# Design review: an antibody Fv against a DUF1508 domain-containing protein

This site on a DUF1508 domain-containing protein from Lactobacillaceae mixes exposed aliphatic and aromatic side chains on strands with charged groups, including glutamates on an adjacent helix. A binder has to cover nonpolar surface while finding partners for the polar groups it removes from water. All structures and binding effects here are computed predictions, and none is measured experimentally.

Target sequence: MKNAYVVKLGNLYVFEVINPYYRMTSIAREACYLDYNKAKETAESIGGKVYKVVLEEVKNEGKICLR

Starting Fv: VH: EVQLQQSGAELVKPGASVKLSCTASGFSLEYSFVHWVKQRPEQGLEWIGRIIVADGIIKYDPKFQGKATITADTSSNSAYLQLSSLTSEDTAVYYCSRPDFETRREYWGQGTLVTVSA VL: DIQMTQSPSSLSASLGGKVTITCKASQDINKYLAWYQHKPGKGPRLLIHYADTLAPGIPSRFSGSGSGRDYSFSISNLEPEDIATYYCLQQRYLNTFGGGTKLEIK

Backbone model:
Amino acid sequence: MKNAYVVKLGNLYVFEVINPYYRMTSIAREACYLDYNKAKETAESIGGKVYKVVLEEVKNEGKICLR
Amino acid sequence: EVQLQQSGAELVKPGASVKLSCTASGFSLEYSFVHWVKQRPEQGLEWIGRIIVADGIIKYDPKFQGKATITADTSSNSAYLQLSSLTSEDTAVYYCSRPDFETRREYWGQGTLVTVSA
Amino acid sequence: DIQMTQSPSSLSASLGGKVTITCKASQDINKYLAWYQHKPGKGPRLLIHYADTLAPGIPSRFSGSGSGRDYSFSISNLEPEDIATYYCLQQRYLNTFGGGTKLEIK
């Protein structure tokens, strides 16, 4: 999975990067998804940390929430 | 207009502490990086460290660990640099700066002169 | 820690001429490098970011290039206003300034 990583700095997520400018967000769903090498570069540049985003199967026996 | 206004010049004695301020207007600092830079005429520019104002991590150049303390306050839209155990080596102009994603510019405060004199 | 070696420490050139300043990083910084102009009594001014991209409002007579560990900065058609000290700043692993280059115009 090429773009499966996000970068965090404290409780904030990197939202946009146009080097060397960074836009940060407190909202996890806004986080920019990066490949590992770009995430590592970004984290090292700003002193942040790389997190891998993984999908987990949700098992349902009934109606799925549509929102 | 985005502006960074720094506090006024300081004349302080060796061994004391000083706290400098950098206040933004026209922009919220909450999700901004604010950097502090030391300028001595004969030793050039030195990066002290930076803070991301909301819940972020503060990073320092190792040379300033224990000398500098960077803090910020979202309610006053300000960042601060505290210098402790002052010596003549701390006599310098100190700048705050903020990179701006939207304009691709860097905004700099006007600088604060700190003079450490016995 | 990244060390930045900037050369030369000072130089003198004629109006209308061209100068070139170099910075070498102690390790690969992948174009995460900026160039600044600093004049007495004023804050630093960003000229170039990401090794070769002009900052908004900066004249094209300023230029930058390089990759890896080795970077160059040039000013062509030198003007009296170019009298300043110039610094590189690596931005790959936090931030580190180079030692600076004092430019005089004779």

Numbering is sequential along each chain and follows no antibody convention. Each trial is compared with the current lead, initially the starting Fv.

## 1. Heavy-chain R104L and light-chain N30S

Heavy-chain R104 lies against target I18 and Y21, and its backbone hydrogen-bonds to Y21. Light-chain N30 hydrogen-bonds to target E41. With both swapped, predicted affinity is far lower. No reliable pose emerges, and the loss cannot be divided between the swaps from this trial alone.

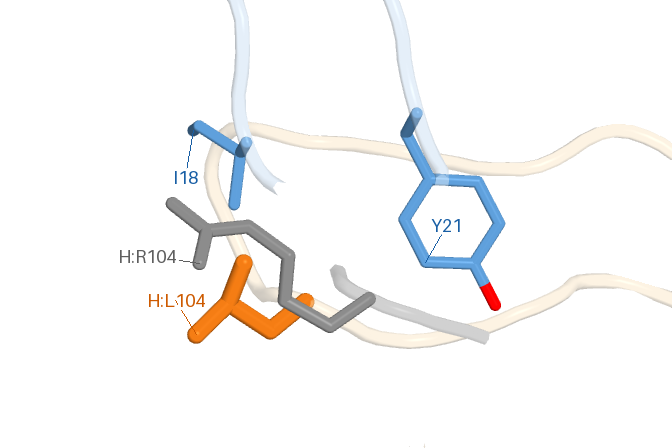
Heavy-chain R104L beside target I18 and Y21, with the old side chain gray, the new one orange and target residues blue. Throughout, dashed lines are the polar contacts of just the one model drawn; a bond that most other predictions lack is treated as absent in the text.

## 2. Heavy-chain F33W/F101Y

Heavy-chain F33 covers target L9, Y22, M24 and I46, while heavy-chain F101 rests on target E16, V17, I18, Y21, Y22 and R23. The variant ranks far worse and cannot be placed with confidence. Both swaps add bulk and a polar group, which one or both of these closely surrounded positions may not accommodate.

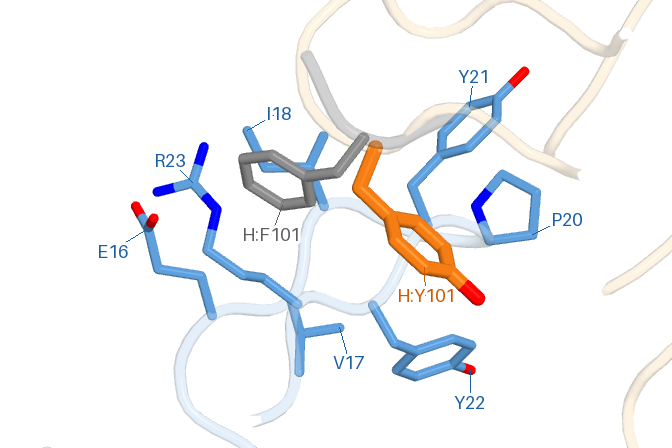
Heavy-chain F101Y, laid onto the current lead's pose, among target E16 to I18 and P20 to R23.

## 3. Light-chain Y93H

Light-chain Y93, in CDR-L3, leans on E44 of the target helix. Histidine here is computed to be unfavorable. Its contacts are uncertain, but the smaller, more polar ring may cover the glutamate's side chain less well.

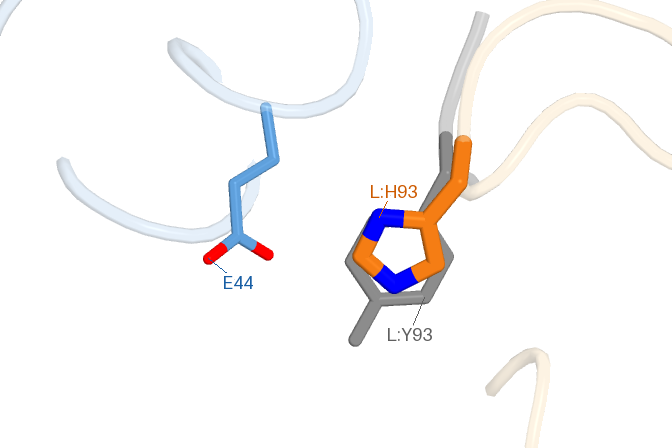
Light-chain Y93H next to target E44.

## 4. Heavy-chain R50T/P99M

Heavy-chain R50 touches target I46 and hydrogen-bonds to its backbone; heavy-chain P99 meets target Y21. Predicted affinity decreases sharply, leaving no dependable pose. Threonine may be too short to reach the target, or losing proline may reshape CDR-H3, but neither swap is tested alone.

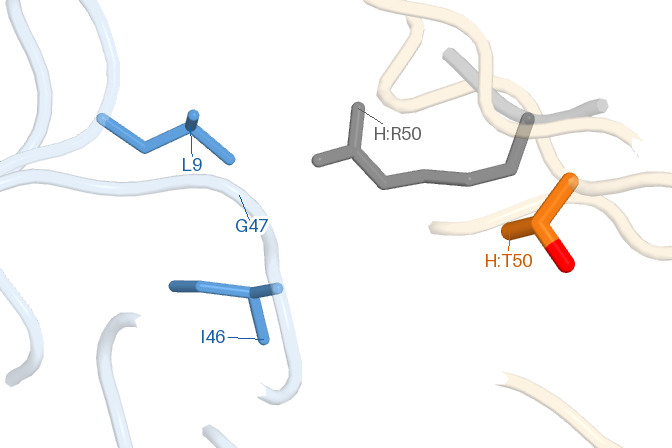
Heavy-chain R50T with target L9, I46 and G47.

## 5. Heavy-chain E102K and light-chain R92N

Heavy-chain E102 forms a salt bridge with target R23. Light-chain R92 forms another with target E44, touches E41 and hydrogen-bonds through its backbone to S45, though it sits near the like charge of target K40. The modelled interaction gets much weaker. The geometry is unresolved, but electrostatics offers a likely reason: both salt bridges become impossible, and lysine would face an arginine.

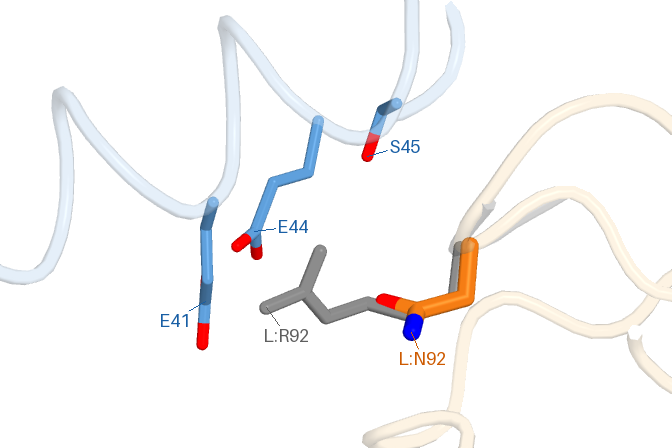
Light-chain R92N, superimposed on the current lead's pose, with target E41, E44 and S45.

## 6. Light-chain D52S

Light-chain D52, in CDR-L2, has no lasting contact with the target. Predicted affinity is about the same, and the swap is not kept. Serine also stays clear of the target. Contacts appear elsewhere without evident benefit: heavy-chain R50 with target L9, heavy-chain D55 with target L12, and light-chain L94 with target I46.

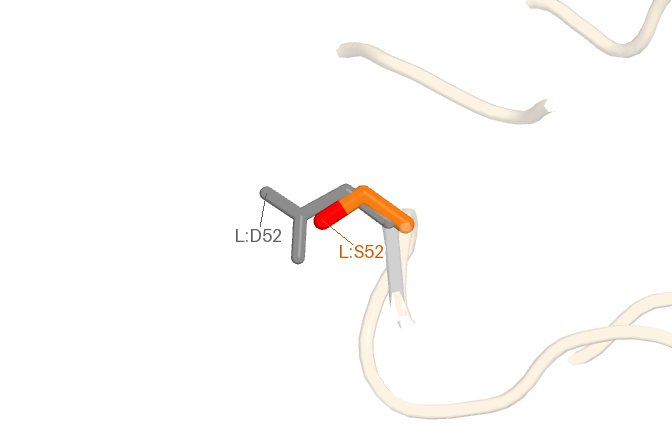
Light-chain D52S, with no target residue near enough to draw.

## 7. Heavy-chain R104L

This swap alone replaces the CDR-H3 arginine lying across target I18 and Y21. The design ranks far worse and has no trustworthy pose. The light-chain swap in trial 1 is therefore not needed for a large loss. The starting interface appears to depend on arginine's reach or charge here.

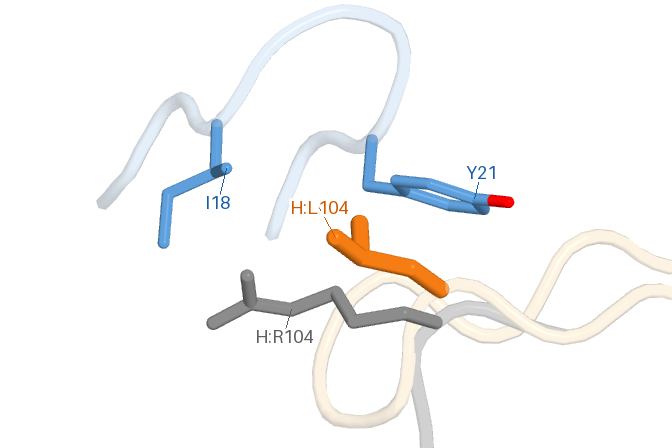
Heavy-chain R104L, laid onto the current lead's pose, beside target I18 and Y21.

## 8. Heavy-chain Y31F/I52V

Heavy-chain Y31 touches target L12, and heavy-chain I52 sits against target L9, L12 and M24. The ranking is essentially unchanged, so the current lead stays. F31 reaches target L12 and S26, while V52 retains only target L9. The hydroxyl and the extra methyl group seem dispensable, although opposing effects could be cancelling.

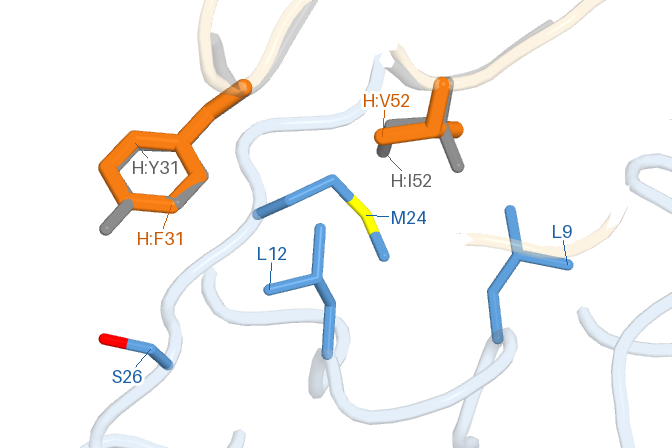
Heavy-chain Y31F/I52V with target L9, L12, M24 and S26.

## 9. Heavy-chain F33Y and light-chain Y32D

Heavy-chain F33 occupies the patch formed by target L9, Y22, M24 and I46. Light-chain Y32 hydrogen-bonds to target N19 and E41 and touches S45. Together the swaps are computed to be strongly unfavorable, and the binding mode is uncertain. The added hydroxyl may be buried without a partner, or the aspartate may repel target E41.

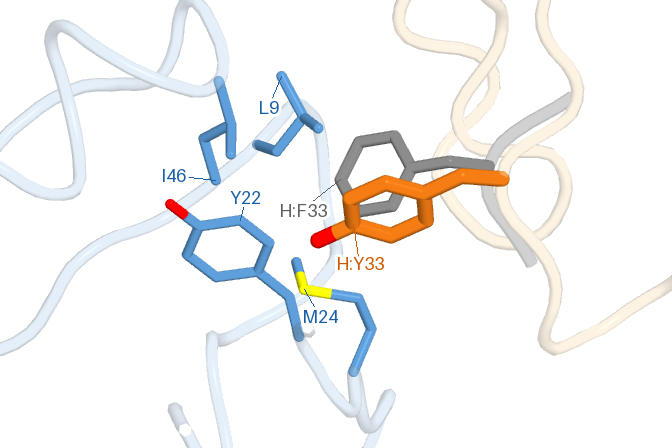
Heavy-chain F33Y, overlaid on the current lead's pose, among target L9, Y22, M24 and I46.

## 10. Heavy-chain R104F

An aromatic ring replaces the arginine that contacts target I18 and Y21. Predicted affinity is much lower, with no reliable placement. Since leucine fares similarly, hydrophobic bulk apparently cannot stand in for arginine in the starting interface.

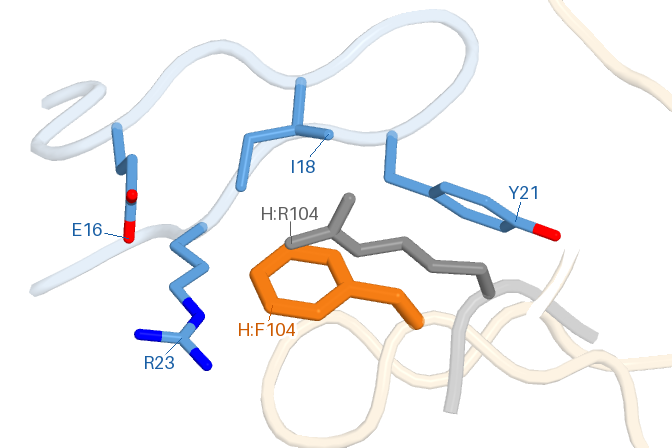
Heavy-chain R104F near target E16, I18, Y21 and R23.

## 11. Heavy-chain R50F/G56A

In CDR-H2, heavy-chain R50 contacts target I46 and hydrogen-bonds to its backbone, while heavy-chain G56 has no persistent target contact. The modelled interaction gets much stronger, and both swaps enter the current lead.

F50 presses against target L9 and I46; A56 stays off the target. Heavy-chain I57 now reaches target L12, heavy-chain K59 hydrogen-bonds to the backbone of target G47, and light-chain L94 meets target I46. A phenyl ring plausibly suits this aliphatic patch better than a charged group that is costly to dehydrate. Alanine could also contribute by restricting the loop.

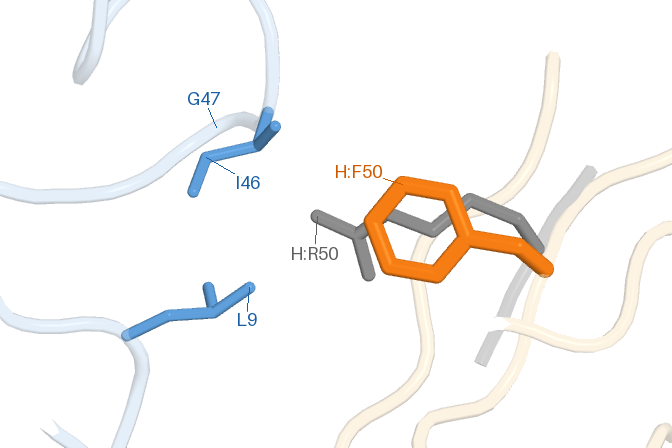
Heavy-chain R50F with target L9, I46 and G47.

## 12. Heavy-chain I52V and light-chain Y50S

Heavy-chain I52 contacts target L9, L12 and M24, and light-chain Y50 rests on target N19. Predicted affinity increases, and both swaps are carried forward.

V52 keeps only target L12, and S50 merely grazes target N19. Heavy-chain Y31 gains a hydrogen bond to target S26, while light-chain Y32 loses its bond to target N19 and light-chain Q91 leaves target P20. These contacts do not readily explain the gain, though smaller side chains may let the Fv settle differently.

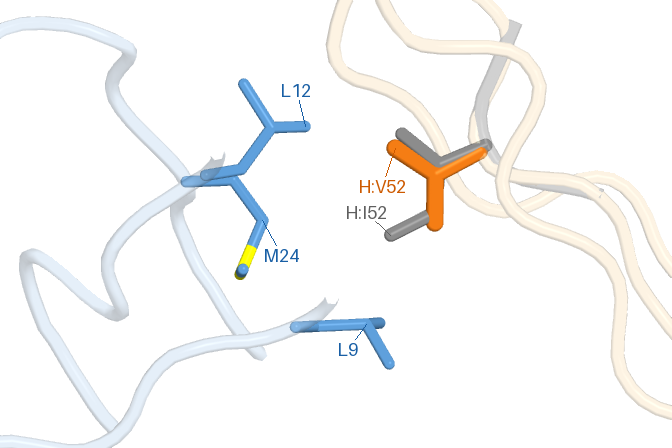
Heavy-chain I52V beside target L9, L12 and M24.

## 13. Heavy-chain F50R/R104L

Heavy-chain F50 covers target L9 and I46, and heavy-chain R104 lies on target I18 and Y21. The pair ranks worse than the current lead. R50 only brushes target L9, I46 and G47, while L104 keeps the packing and backbone hydrogen bond with target Y21. Heavy-chain V52 and I57 lose target L12, and heavy-chain Y31 loses its bond to target S26, suggesting a looser fit around CDR-H2.

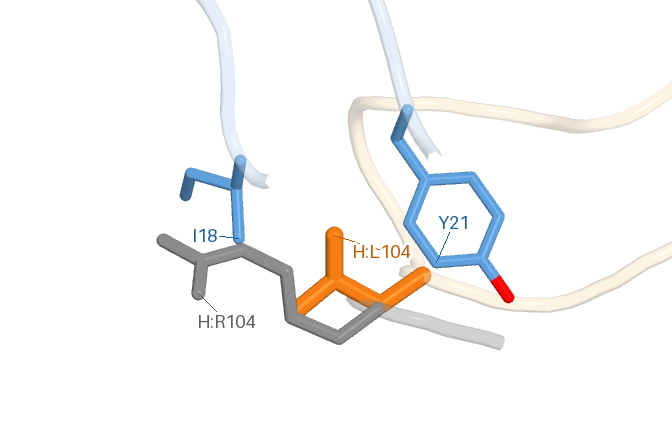
Heavy-chain R104L with target I18 and Y21.

## 14. Heavy-chain F50R

Only the ring on target L9 and I46 is swapped here. Predicted affinity decreases. Arginine regains its hydrogen bond to the backbone of target I46, but heavy-chain Y31 and K59 lose theirs to target S26 and G47, and heavy-chain V52 leaves target L12. This isolates a preference for phenylalanine, probably because nonpolar packing here is worth more than arginine's hydrogen bond.

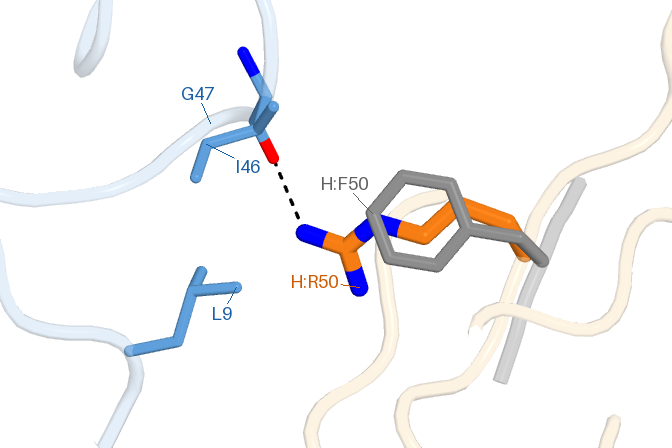
Heavy-chain F50R near target L9, I46 and G47.

## 15. Heavy-chain D55G

In the current lead, heavy-chain D55 hydrogen-bonds to the backbone and side chain of target N11 and touches L12. Glycine is computed to be favorable and joins the current lead. It only skims target N11 and L12, so new contacts do not account for the result. The aspartate's hydrogen bonds may not repay its dehydration, or glycine may relieve strain in the CDR-H2 turn.

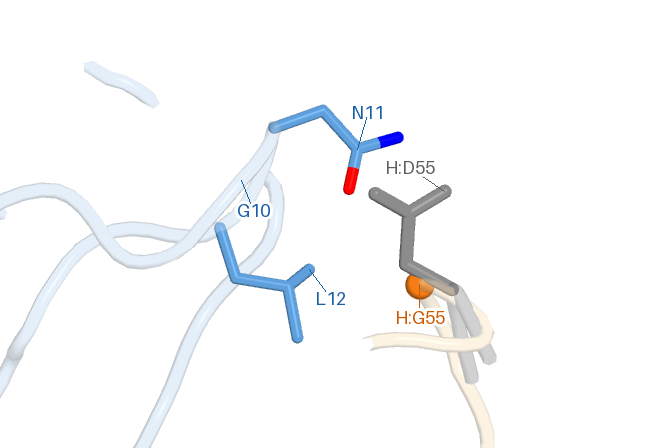
Heavy-chain D55G beside target G10, N11 and L12.

## 16. Heavy-chain R104L

Heavy-chain R104 still contacts target I18 and Y21, with a backbone hydrogen bond to the latter. With leucine, predicted affinity holds about level, and arginine is retained. L104 rests on target Y21, which heavy-chain E106 now touches too. The contrast with trial 7 suggests that the swaps adopted since then make the interface less dependent on this arginine.

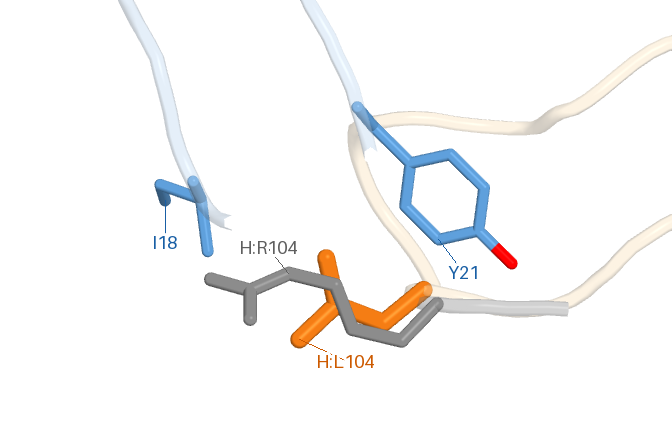
Heavy-chain R104L next to target I18 and Y21.

## 17. Heavy-chain A56S

Heavy-chain A56 makes no consistent contact with the target. The serine variant ranks about the same and is not adopted. S56 likewise stays away, so its hydroxyl probably matters little. Light-chain Y32 recovers its hydrogen bond to target N19 without apparent benefit.

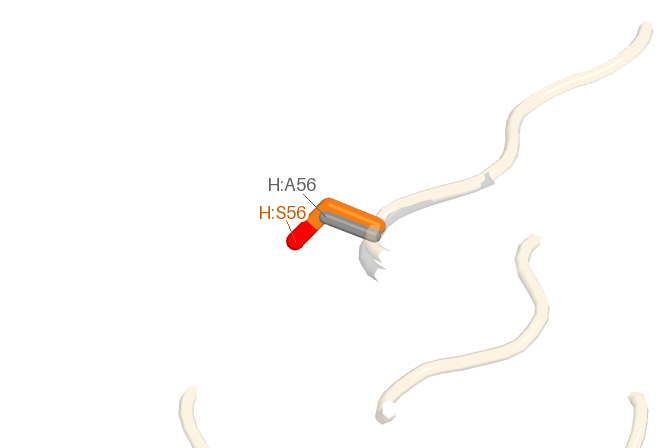
Heavy-chain A56S, with no target residue close enough to show.

## 18. Heavy-chain F101E and light-chain R92E

Heavy-chain F101 nestles among target E16 to I18 and Y21 to R23. Light-chain R92 touches target E41, pairs with E44 and hydrogen-bonds through its backbone to S45. The modelled interaction gets far weaker, and no convincing pose remains. Lost aromatic packing and repulsion from the target's glutamates are both plausible causes.

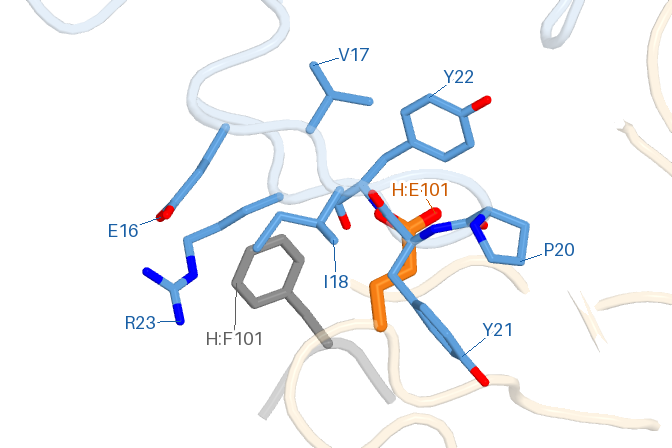
Heavy-chain F101E, laid onto the current lead's pose, among target E16 to I18 and P20 to R23.

## The resulting design and what the target wants

The best design is the lead from trial 15, carrying heavy-chain R50F/I52V/D55G/G56A and light-chain Y50S. It ranks far better than the start, and its interface is predicted with confidence.

Final Fv: VH: EVQLQQSGAELVKPGASVKLSCTASGFSLEYSFVHWVKQRPEQGLEWIGFIVVAGAIIKYDPKFQGKATITADTSSNSAYLQLSSLTSEDTAVYYCSRPDFETRREYWGQGTLVTVSA VL: DIQMTQSPSSLSASLGGKVTITCKASQDINKYLAWYQHKPGKGPRLLIHSADTLAPGIPSRFSGSGSGRDYSFSISNLEPEDIATYYCLQQRYLNTFGGGTKLEIK

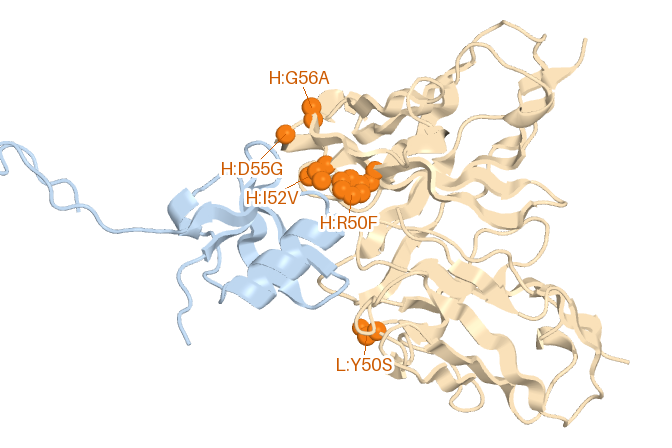
The whole final complex, with the target pale blue, the binder pale orange and side chains that differ from the start as orange spheres.

The predictions favor nonpolar rings over target L9 and I46, supplied by heavy-chain F33 and F50. The evidence is cleanest at position 50, where restoring arginine alone lowers predicted affinity. Near target N11 and L12, they favor glycine over aspartate at heavy-chain 55 despite the lost hydrogen bonds. Heavy-chain 56 accepts alanine or serine, while heavy-chain V52 and light-chain S50 are supported only as a pair.

On the target strands, the favored design keeps heavy-chain F101 among E16 to R23, heavy-chain P99 on Y21 and the acidic heavy-chain E102 opposite R23. On the helix, light-chain N30 and Y32 hydrogen-bond to target E41, light-chain R92 and Y93 engage target E44, and the CDR-L3 backbone bonds to target S45. Tyrosine outranks histidine at light-chain 93, but the other side chains in this group are tested only in paired swaps.

The predictions argue against placing like charges opposite target R23, E41 or E44, and for caution in adding bulk or polarity at heavy-chain 33 and 101. Arginine remains the safer choice at heavy-chain 104, since leucine is tolerated in the improved design but sharply lowers predicted affinity in the starting one.